Nanobody design against a YCII-related domain-containing protein

Target, a YCII-related domain-containing protein: MKFLILIYGNPEGRELWNQLSEEQRRESMAGYTELESALSATGELLANESLDDPGLTKQVLVRDGKAVTTDGPFAEIKEQLAGFYLVECDTVERATEIVTQIPEAAFSIVEIRPVRDLSFLR

Starting nanobody, numbered sequentially along the chain: QLQLVESGGGLVQAGGSMRLSCAASGTIRGYIVGWHRQAPGKQRELVARILYDITKYDDSVKGRFTISRDNTKNTVYLQMNSLKVEDTAVYYCAATKGGWAFSFGGPEYWGQGTQVTVSS

Predicted starting complex, target first:
């Protein structure tokens, strides 16, 4: 089964991150490096990424066959998606166990979303 | 995991100074460490916090209190100057680990507190 693990950040956390030196950012990433290596070794990690500042977001819709863009994230949302893991494992209980190893899980919202299996439509 | 022990509290006259210490059982590098206080009959409130050299203060203590850290001793300090009677409270050290997002909902680890009493 595939699960998408969604990690949300907030404005204060982003401001702290932006004030860190490169070395301090590297130190903060150490726990993620260990988790990434462990999940890769078991074959459970399919993908993971840290998302850039939400202020760099483009919103896009199509009107009259043309793309219309708006800069920035959707308004009025304080908690912005900050990163994700896509994992393949047998149960949601295993996915929950993986989440307990993510540093933000101790103090932030982390969501586990099952990925729809549409392979039968191919 | 991380254990926090406060020290340095006691009785002080208004206008005086006092330094609190928060000794951690392990490295505090990469942790947000803060001082909270709870006056009698009040809710616990954040006074100051530090992450590396990045500080934040409650408006009621700006210019009077200074938070600092010594990584070689795994210790965070709160220097309190120009103390007022309303600064009387139990002061707690608290910590949470940042992540690459540095989101937090509140501290994970708490000390047992140290009493500060400011007399007129």
């Amino acid at each position: 089964m595939k699960f998408l693990i969604l990690i949300y950040g907030n404005p204060e956390g982003r401001e702290l991150w932006n004030q860190l030196s490169e070395e301090q950012r590297r130190e903060s990433m150490a726990g993620y490096t260990e988790l990434e290596s462990a999940l890769s070794a078991t074959g459970e990690l399919l993908a993971n990424e840290s998302l850039d500042d939400p202020g760099l977001t483009k919103q896009v819709l199509v009107r009259d066959g043309k793309a219309v863009t708006t800069d920035g994230p959707f308004a009025e949302i304080k908690e912005q998606l900050a990163g994700f893991y896509l994992v393949e494992c047998d149960t949601v209980e295993r996915a929950t166990e993986i989440v307990t190893q993510i540093p933000e899980a101790a103090f932030s919202i982390v969501e586990i979303r099952p990925v729809r299996d549409l392979s039968f439509l191919r | 995991q991380l254990q926090l022990v406060e020290s340095g509290g006691g009785l002080v006259q208004a206008g005086g100074s006092m330094r609190l210490s928060c000794a951690a059982s392990g490295t505090i590098r990469g942790y947000i460490v803060g001082w909270h206080r709870q006056a009698p009959g009040k809710q616990r409130e954040l006074v100051a916090r530090i992450l590396y050299d990045i500080t934040k203060y409650d408006d009621s203590v700006k210019g009077r209190f200074t938070i600092s850290r010594d990584n070689t001793k795994n210790t965070v300090y709160l220097q309190m100057n120009s103390l007022k009677v309303e600064d009387t409270a139990v002061y707690y050290c608290a910590a949470t680990k940042g992540g690459w997002a540095f989101s937090f909902g509140g501290p994970e680890y708490w000390g047992q507190g140290t009493q500060v009493t400011v007399s007129s």

All structures, and all verdicts on whether a swap helped, hurt or left binding alone, were computed rather than measured.

Trial 1. W100V + F102G, in CDR3, left predicted affinity about the same. Val100 kept the tryptophan's contacts with target Met29 and Tyr32 and added Trp17 and Ser28, but no longer reached Ile7, Ser50, Gly83 or Glu104. Gly102 traded packing against target Gly13 and Trp17 for a backbone hydrogen bond with Asn10. Gains and losses may have cancelled, and the starting nanobody remained the working design.

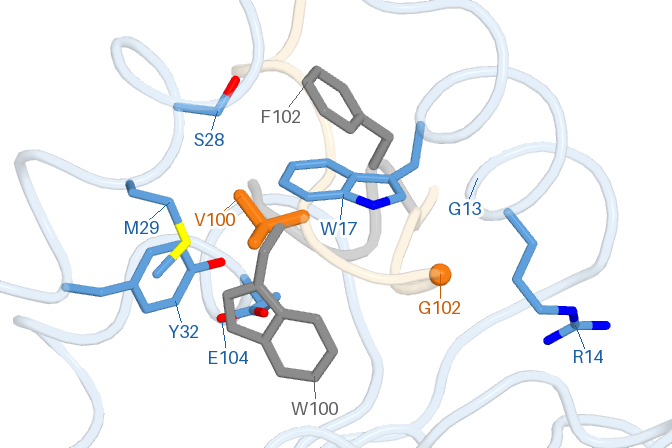
W100V + F102G, with old side chains in gray, new ones in orange and target residues, including Trp17, Met29 and Tyr32, in blue. In every panel, a dashed line is a polar contact in that particular model; the text goes by what most predictions agree on, which may be fewer bonds.

Trial 2. L51F + Y52N + F102R was predicted to weaken binding. In CDR2, Leu51 had rested on target Leu16, while Tyr52 had touched Leu20 and Gln24 and hydrogen-bonded to Glu27. In CDR3, Phe102 had met target Gly13 and Trp17. The variant could not be placed reliably, so its contacts were unknown and no single swap could be blamed.

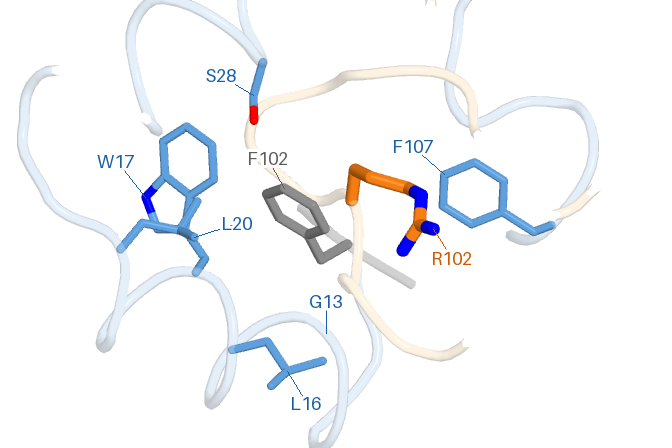
F102R with target Gly13, Leu16, Trp17 and Phe107.

Trial 3. K56L, in CDR2, made little difference to predicted affinity. Lys56 had only grazed target Glu12, and leucine found no lasting partner, which suggested a peripheral position. Binder Ser103 lost its hydrogen bond to the target Tyr8 backbone at no evident cost. The swap was not kept.

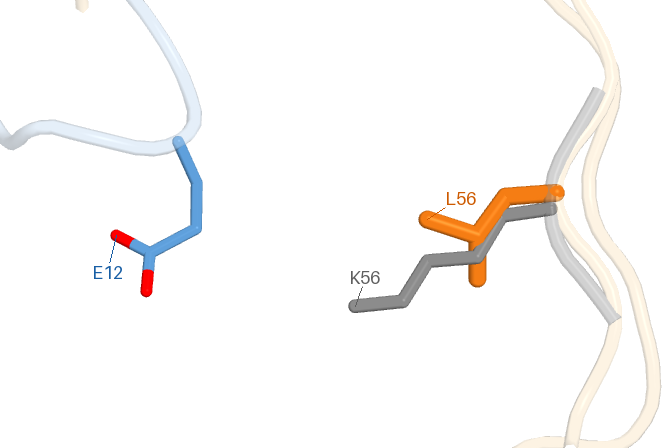
K56L with target Glu12.

Trial 4. A101F, in CDR3, was predicted to strengthen binding greatly. Alanine had touched target Ala82 and Glu104. Phenylalanine kept both, along with the backbone hydrogen bond to Glu104, and also reached Ile7, Ser50, Gly83 and Tyr85 on the strands and Tyr32 on a helix. Binder Trp100 gave up target Ile7 and Gly83 and picked up Gly31, Leu35 and Ile102. The new ring probably filled a largely hydrophobic pocket that a methyl group could not. This became the working design.

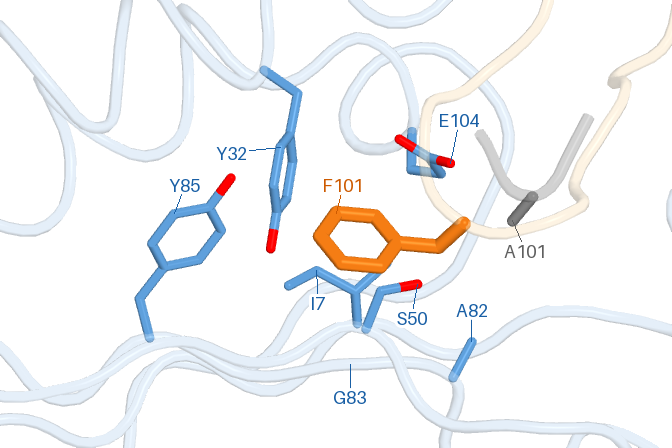
A101F with target Ile7, Tyr32, Ala82, Tyr85 and Glu104.

Trial 5. With G105K, in CDR3, predicted affinity decreased sharply. Glycine had just brushed target Phe107, whereas lysine formed a backbone hydrogen bond with it and lay against both it and Ser108. However, binder Trp100 lost target Gly31 and Leu35. Replacing a flexible glycine may have strained the loop enough to outweigh the added contacts.

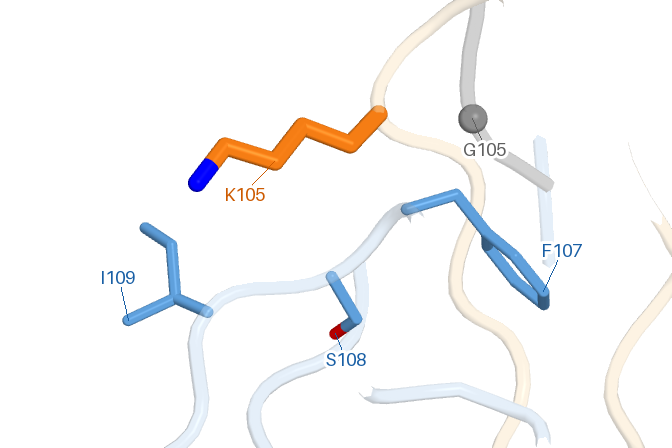
G105K with target Phe107, Ser108 and Ile109.

Trial 6. K56Y gave a poorer predicted binder. Neither lysine nor tyrosine at this CDR2 position made steady contact with the target, so the contacts did not explain the result.

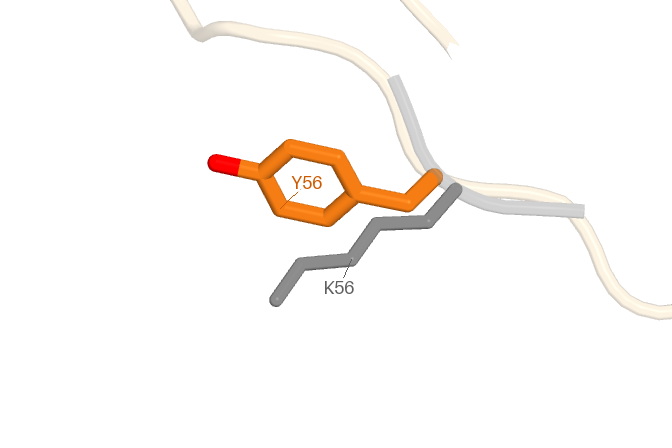
K56Y, with no target residue near enough to be drawn.

Trial 7. S103D + F104Y, in CDR3, ranked far lower than the working design. Ser103 had sat against target Glu104 and Phe107, and binder Phe104 against target Gly13 and Leu16. No dependable model of the new complex emerged. Repulsion between the aspartate and target Glu104 was plausible, but could not be separated from the effect of the tyrosine.

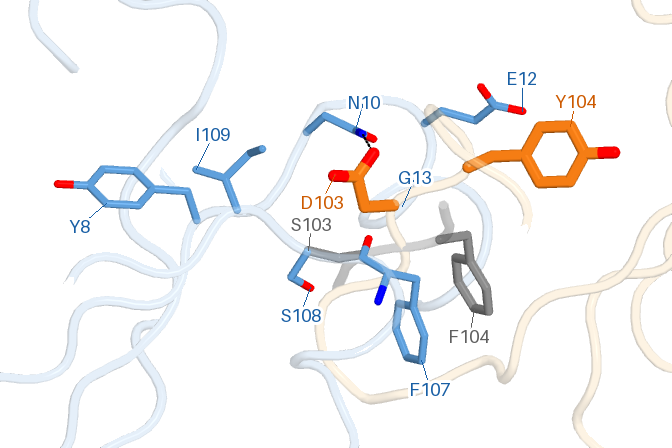
S103D + F104Y with target Tyr8, Asn10, Glu12 and Phe107.

Trial 8. F104V decreased predicted affinity. The ring's contacts with target Gly13 and Leu16 gave way to valine against Glu12 and a backbone hydrogen bond to Asn10. Binder Trp100 also lost target Leu35 and Ile102, and binder Leu51 lost target Leu20. In this version of the loop, new polar contacts apparently did not repay the lost hydrophobic packing.

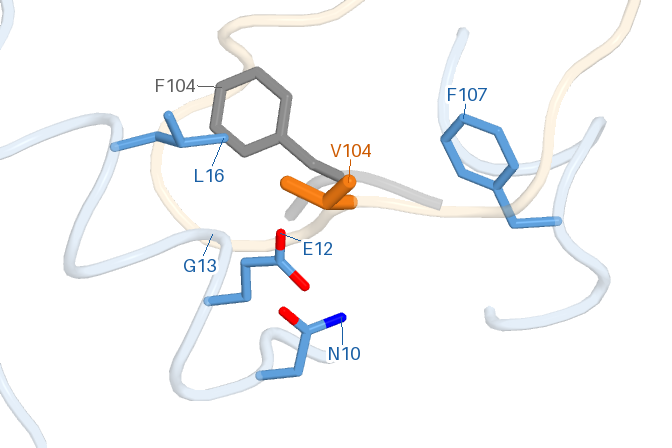
F104V with target Asn10, Glu12, Gly13 and Leu16.

Trial 9. G99H + F101S + F102Q, all in CDR3, ranked lower. His99 met target Ser28, while Gln102 touched target Arg14 and Ala82 and hydrogen-bonded to the target backbone at Asn10 and Leu51. Ser101, however, contacted only target Trp17, giving up everything the phenylalanine had held. Removing that ring was a likely cost, though it was not tested alone.

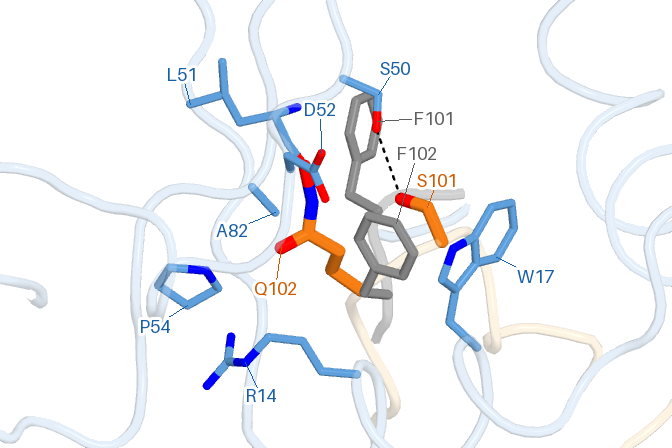
F101S + F102Q with target Arg14, Trp17, Leu51 and Ala82.

Trial 10. W100F + F101A + F102G produced a much poorer predicted binder. Phe100 took over much of the pocket, including target Ile7, Ser50, Gly83 and Tyr85, but abandoned the tryptophan's contacts with Met29, Gly31 and Leu35. Ala101 still touched target Ile7 and Ala82, and Gly102 only skimmed Arg14 and Trp17. Both backbone hydrogen bonds to target Glu104 survived, pointing to lost side-chain packing as the probable cause.

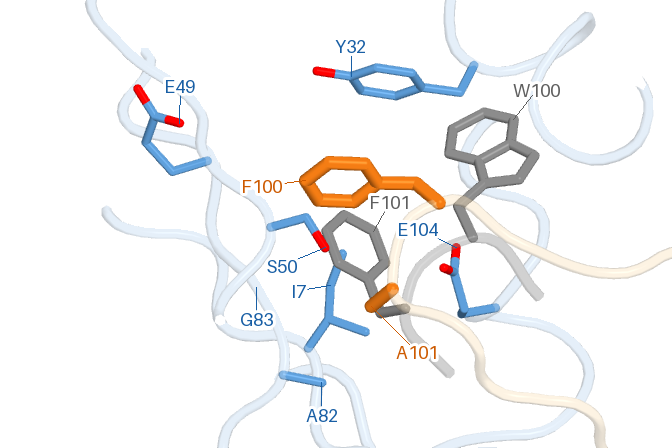
W100F + F101A with target Ile7, Tyr32, Ser50 and Glu104.

Trial 11. F102R + F104I was predicted to weaken binding. Arg102 left target Arg14 and Trp17 for Ile7 and Ala82, with a salt bridge to Glu104. Ile104 kept target Gly13 and Leu16 and added Glu12, and both new residues made backbone hydrogen bonds to Asn10. Binder Trp100 lost target Met29 and Gly31. The arginine may have crowded the pocket used by binder Phe101 and displaced its neighbours.

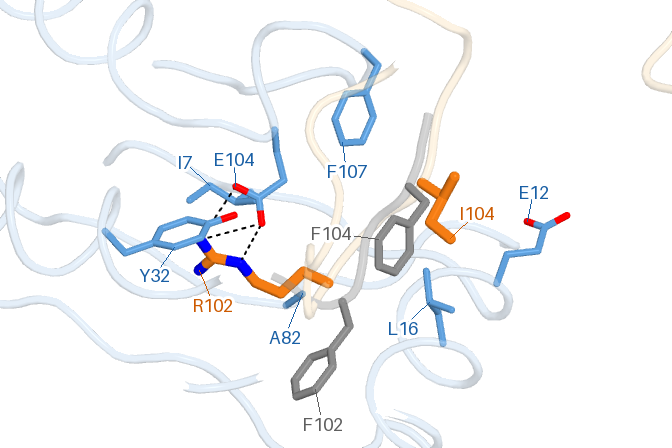
F102R + F104I with target Ile7, Leu16, Ala82 and Glu104.

Trial 12. For W100F + F101G + F102G, predicted affinity decreased steeply. The swaps shrank the ring lying on target Met29 and Leu35 and removed those in the pocket and against target Arg14 and Trp17. No trustworthy binding arrangement was found. Lost aromatic surface and a floppier loop were reasonable but unconfirmed explanations.

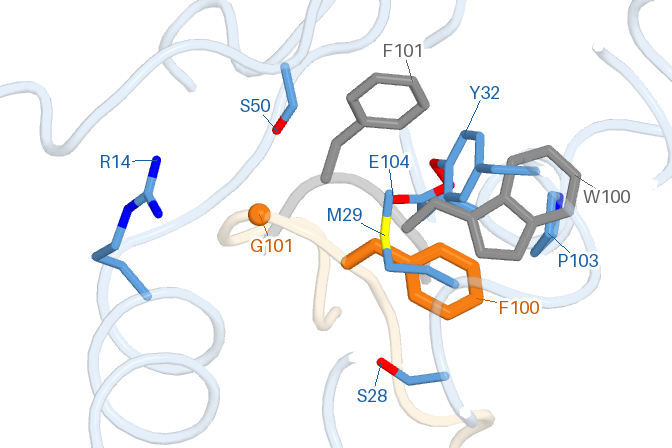
W100F + F101G with target Met29, Tyr32, Ser50 and Glu104.

Trial 13. S103R ranked far lower. Where serine had touched target Glu104 and Phe107, arginine lay along Tyr8, Gly9 and Ser108 and formed a salt bridge with Glu79. Meanwhile binder Trp100 lost target Gly31 and Leu35, and binder Leu51 lost target Leu20. Making room for the long side chain seemed to cost more than the salt bridge returned.

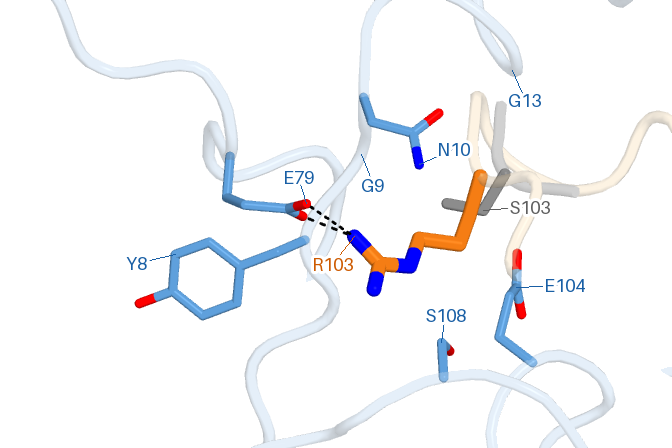
S103R with target Tyr8, Gly9, Glu79 and Ser108.

Trial 14. G98L + W100V, in CDR3, increased predicted affinity. Gly98 had hardly touched the target, but leucine settled against its helical residues Gly13, Leu16 and Trp17. Val100 kept target Met29 and Tyr32, exchanged Gly31, Leu35, Ile102 and Pro103 for Trp17 and Ser28, and made backbone hydrogen bonds to Tyr32 as well as Glu104. The two aliphatic side chains appeared to suit the hydrophobic surface around target Trp17, though neither could be credited alone. Both joined A101F in the working design.

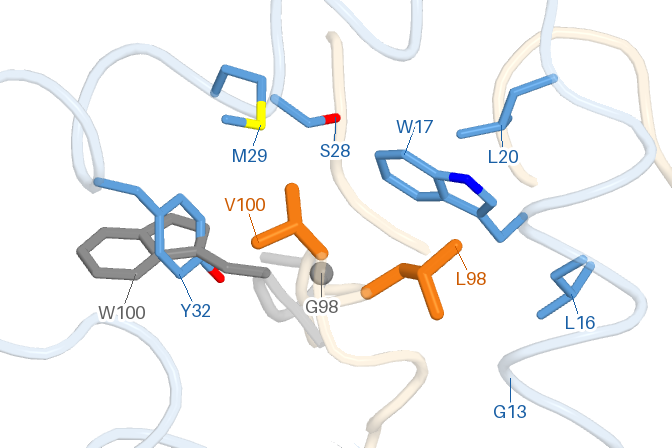
G98L + W100V with target Leu16, Trp17, Met29 and Tyr32.

Trial 15. F102G + F104V + G106D, in CDR3, gave a better predicted binder. Gly102 shed contacts with target Arg14 and Trp17 but kept a backbone hydrogen bond with Asn10. Val104 left target Glu12 and Leu16 for Gly13 and added its own backbone bond to Asn10. Asp106 merely grazed target Phe107, and binder Leu98 gained target Leu20. Since F104V alone had ranked lower in trial 8, context probably mattered, with the rings perhaps dispensable once Leu98 covered the same helix. All three swaps entered the working design.

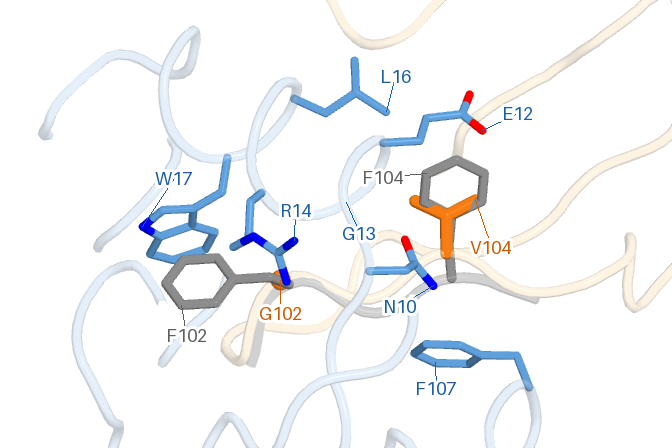
F102G + F104V with target Asn10, Gly13, Leu16 and Trp17.

Trial 16. Y52F + G99E + E108R decreased predicted affinity. In CDR2, Phe52 still touched target Leu20 and Gln24 but lacked the hydroxyl that had bonded to Glu27. In CDR3, Glu99 pressed against target Pro103 and Glu104, bringing like charges together, and Val100 lost its bond to target Tyr32. These changes may have outweighed Arg108's new hydrogen bond to the target Ala106 backbone and its contact with Phe107.

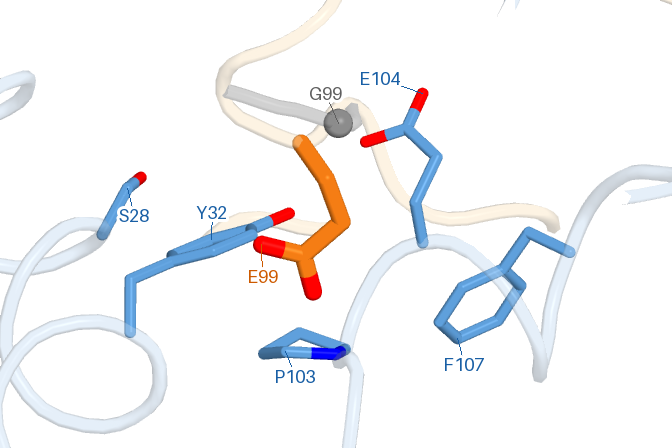
G99E with target Tyr32, Pro103 and Glu104.

Trial 17. F101H + S103T ranked about level with the working design. Histidine held target Ile7, Ser50, Ala82 and Gly83 and hydrogen-bonded to Ser50, but lost Tyr32, Tyr85 and Glu104. Thr103 firmed up the serine's faint contacts, bonding to the target Tyr8 backbone and resting on Glu104 and Phe107. Those gains may have offset a smaller, more polar ring in the pocket. Neither swap was kept.

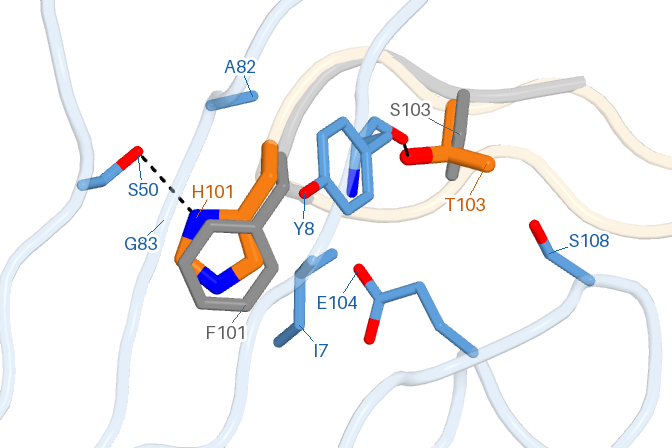
F101H + S103T with target Ile7, Tyr8, Ser50 and Glu104.

Trial 18. L98W + G102L was predicted to weaken binding greatly. Trp98 kept target Leu16 and Leu20 and reached Ser28, but lost Gly13 and Trp17, while Leu102 added packing against target Arg14 and Trp17. Binder Arg49, Leu51 and Val104 lost target Leu16, Leu20 and Gly13, respectively. Two larger side chains on the same helix may have overfilled the space and pushed their neighbours away.

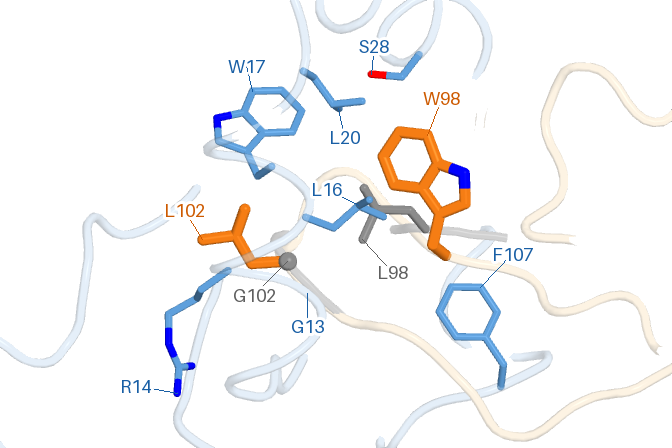
L98W + G102L with target Arg14, Leu16, Trp17 and Leu20.

The best design overall came from trial 15 and carried G98L + W100V + A101F + F102G + F104V + G106D. It ranked far higher than the starting nanobody, and its interface was modelled with confidence.

Final sequence: QLQLVESGGGLVQAGGSMRLSCAASGTIRGYIVGWHRQAPGKQRELVARILYDITKYDDSVKGRFTISRDNTKNTVYLQMNSLKVEDTAVYYCAATKLGVFGSVGDPEYWGQGTQVTVSS

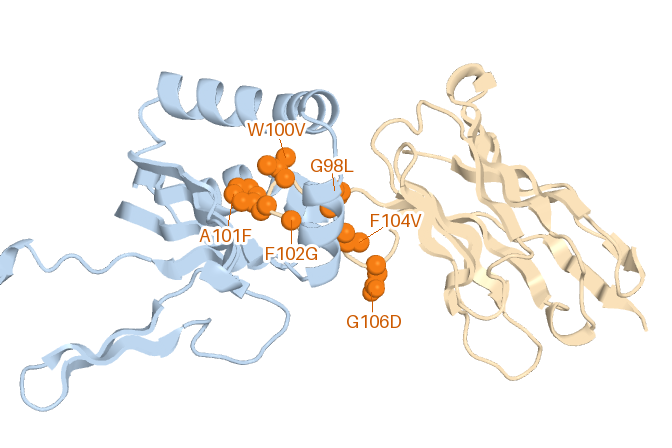
The whole final complex, with the target in pale blue, the binder in pale orange and side chains that differ from the start as orange spheres.

The predictions favored, above all, an aromatic ring at binder position 101, seated among target Ile7, Tyr32, Ser50, Ala82, Gly83 and Tyr85. Phenylalanine gave the clearest gain, and histidine was tolerated alongside S103T. They also favored the aliphatic pair Leu98 and Val100 against target Leu16, Trp17, Met29 and Tyr32. With that pair present, small residues at binder positions 102 and 104 did well in company with Asp106, and the CDR3 backbone hydrogen-bonded to target Asn10, Tyr32 and Glu104. Outside CDR3, the best design retained salt bridges from Arg29 to target Glu27 and from Arg49 to target Glu12, Leu51 against target Leu16 and Leu20, and the Tyr52 hydrogen bond to target Glu27.

On the binder, the predictions disfavored arginine at 103, lysine at 105 and tyrosine at 56, as well as combinations that removed the ring at 101, enlarged 98 and 102 together, or put an acid at 99 or 103 near target Glu104. A new salt bridge was generally a poor trade when it came with the loss of established hydrophobic packing.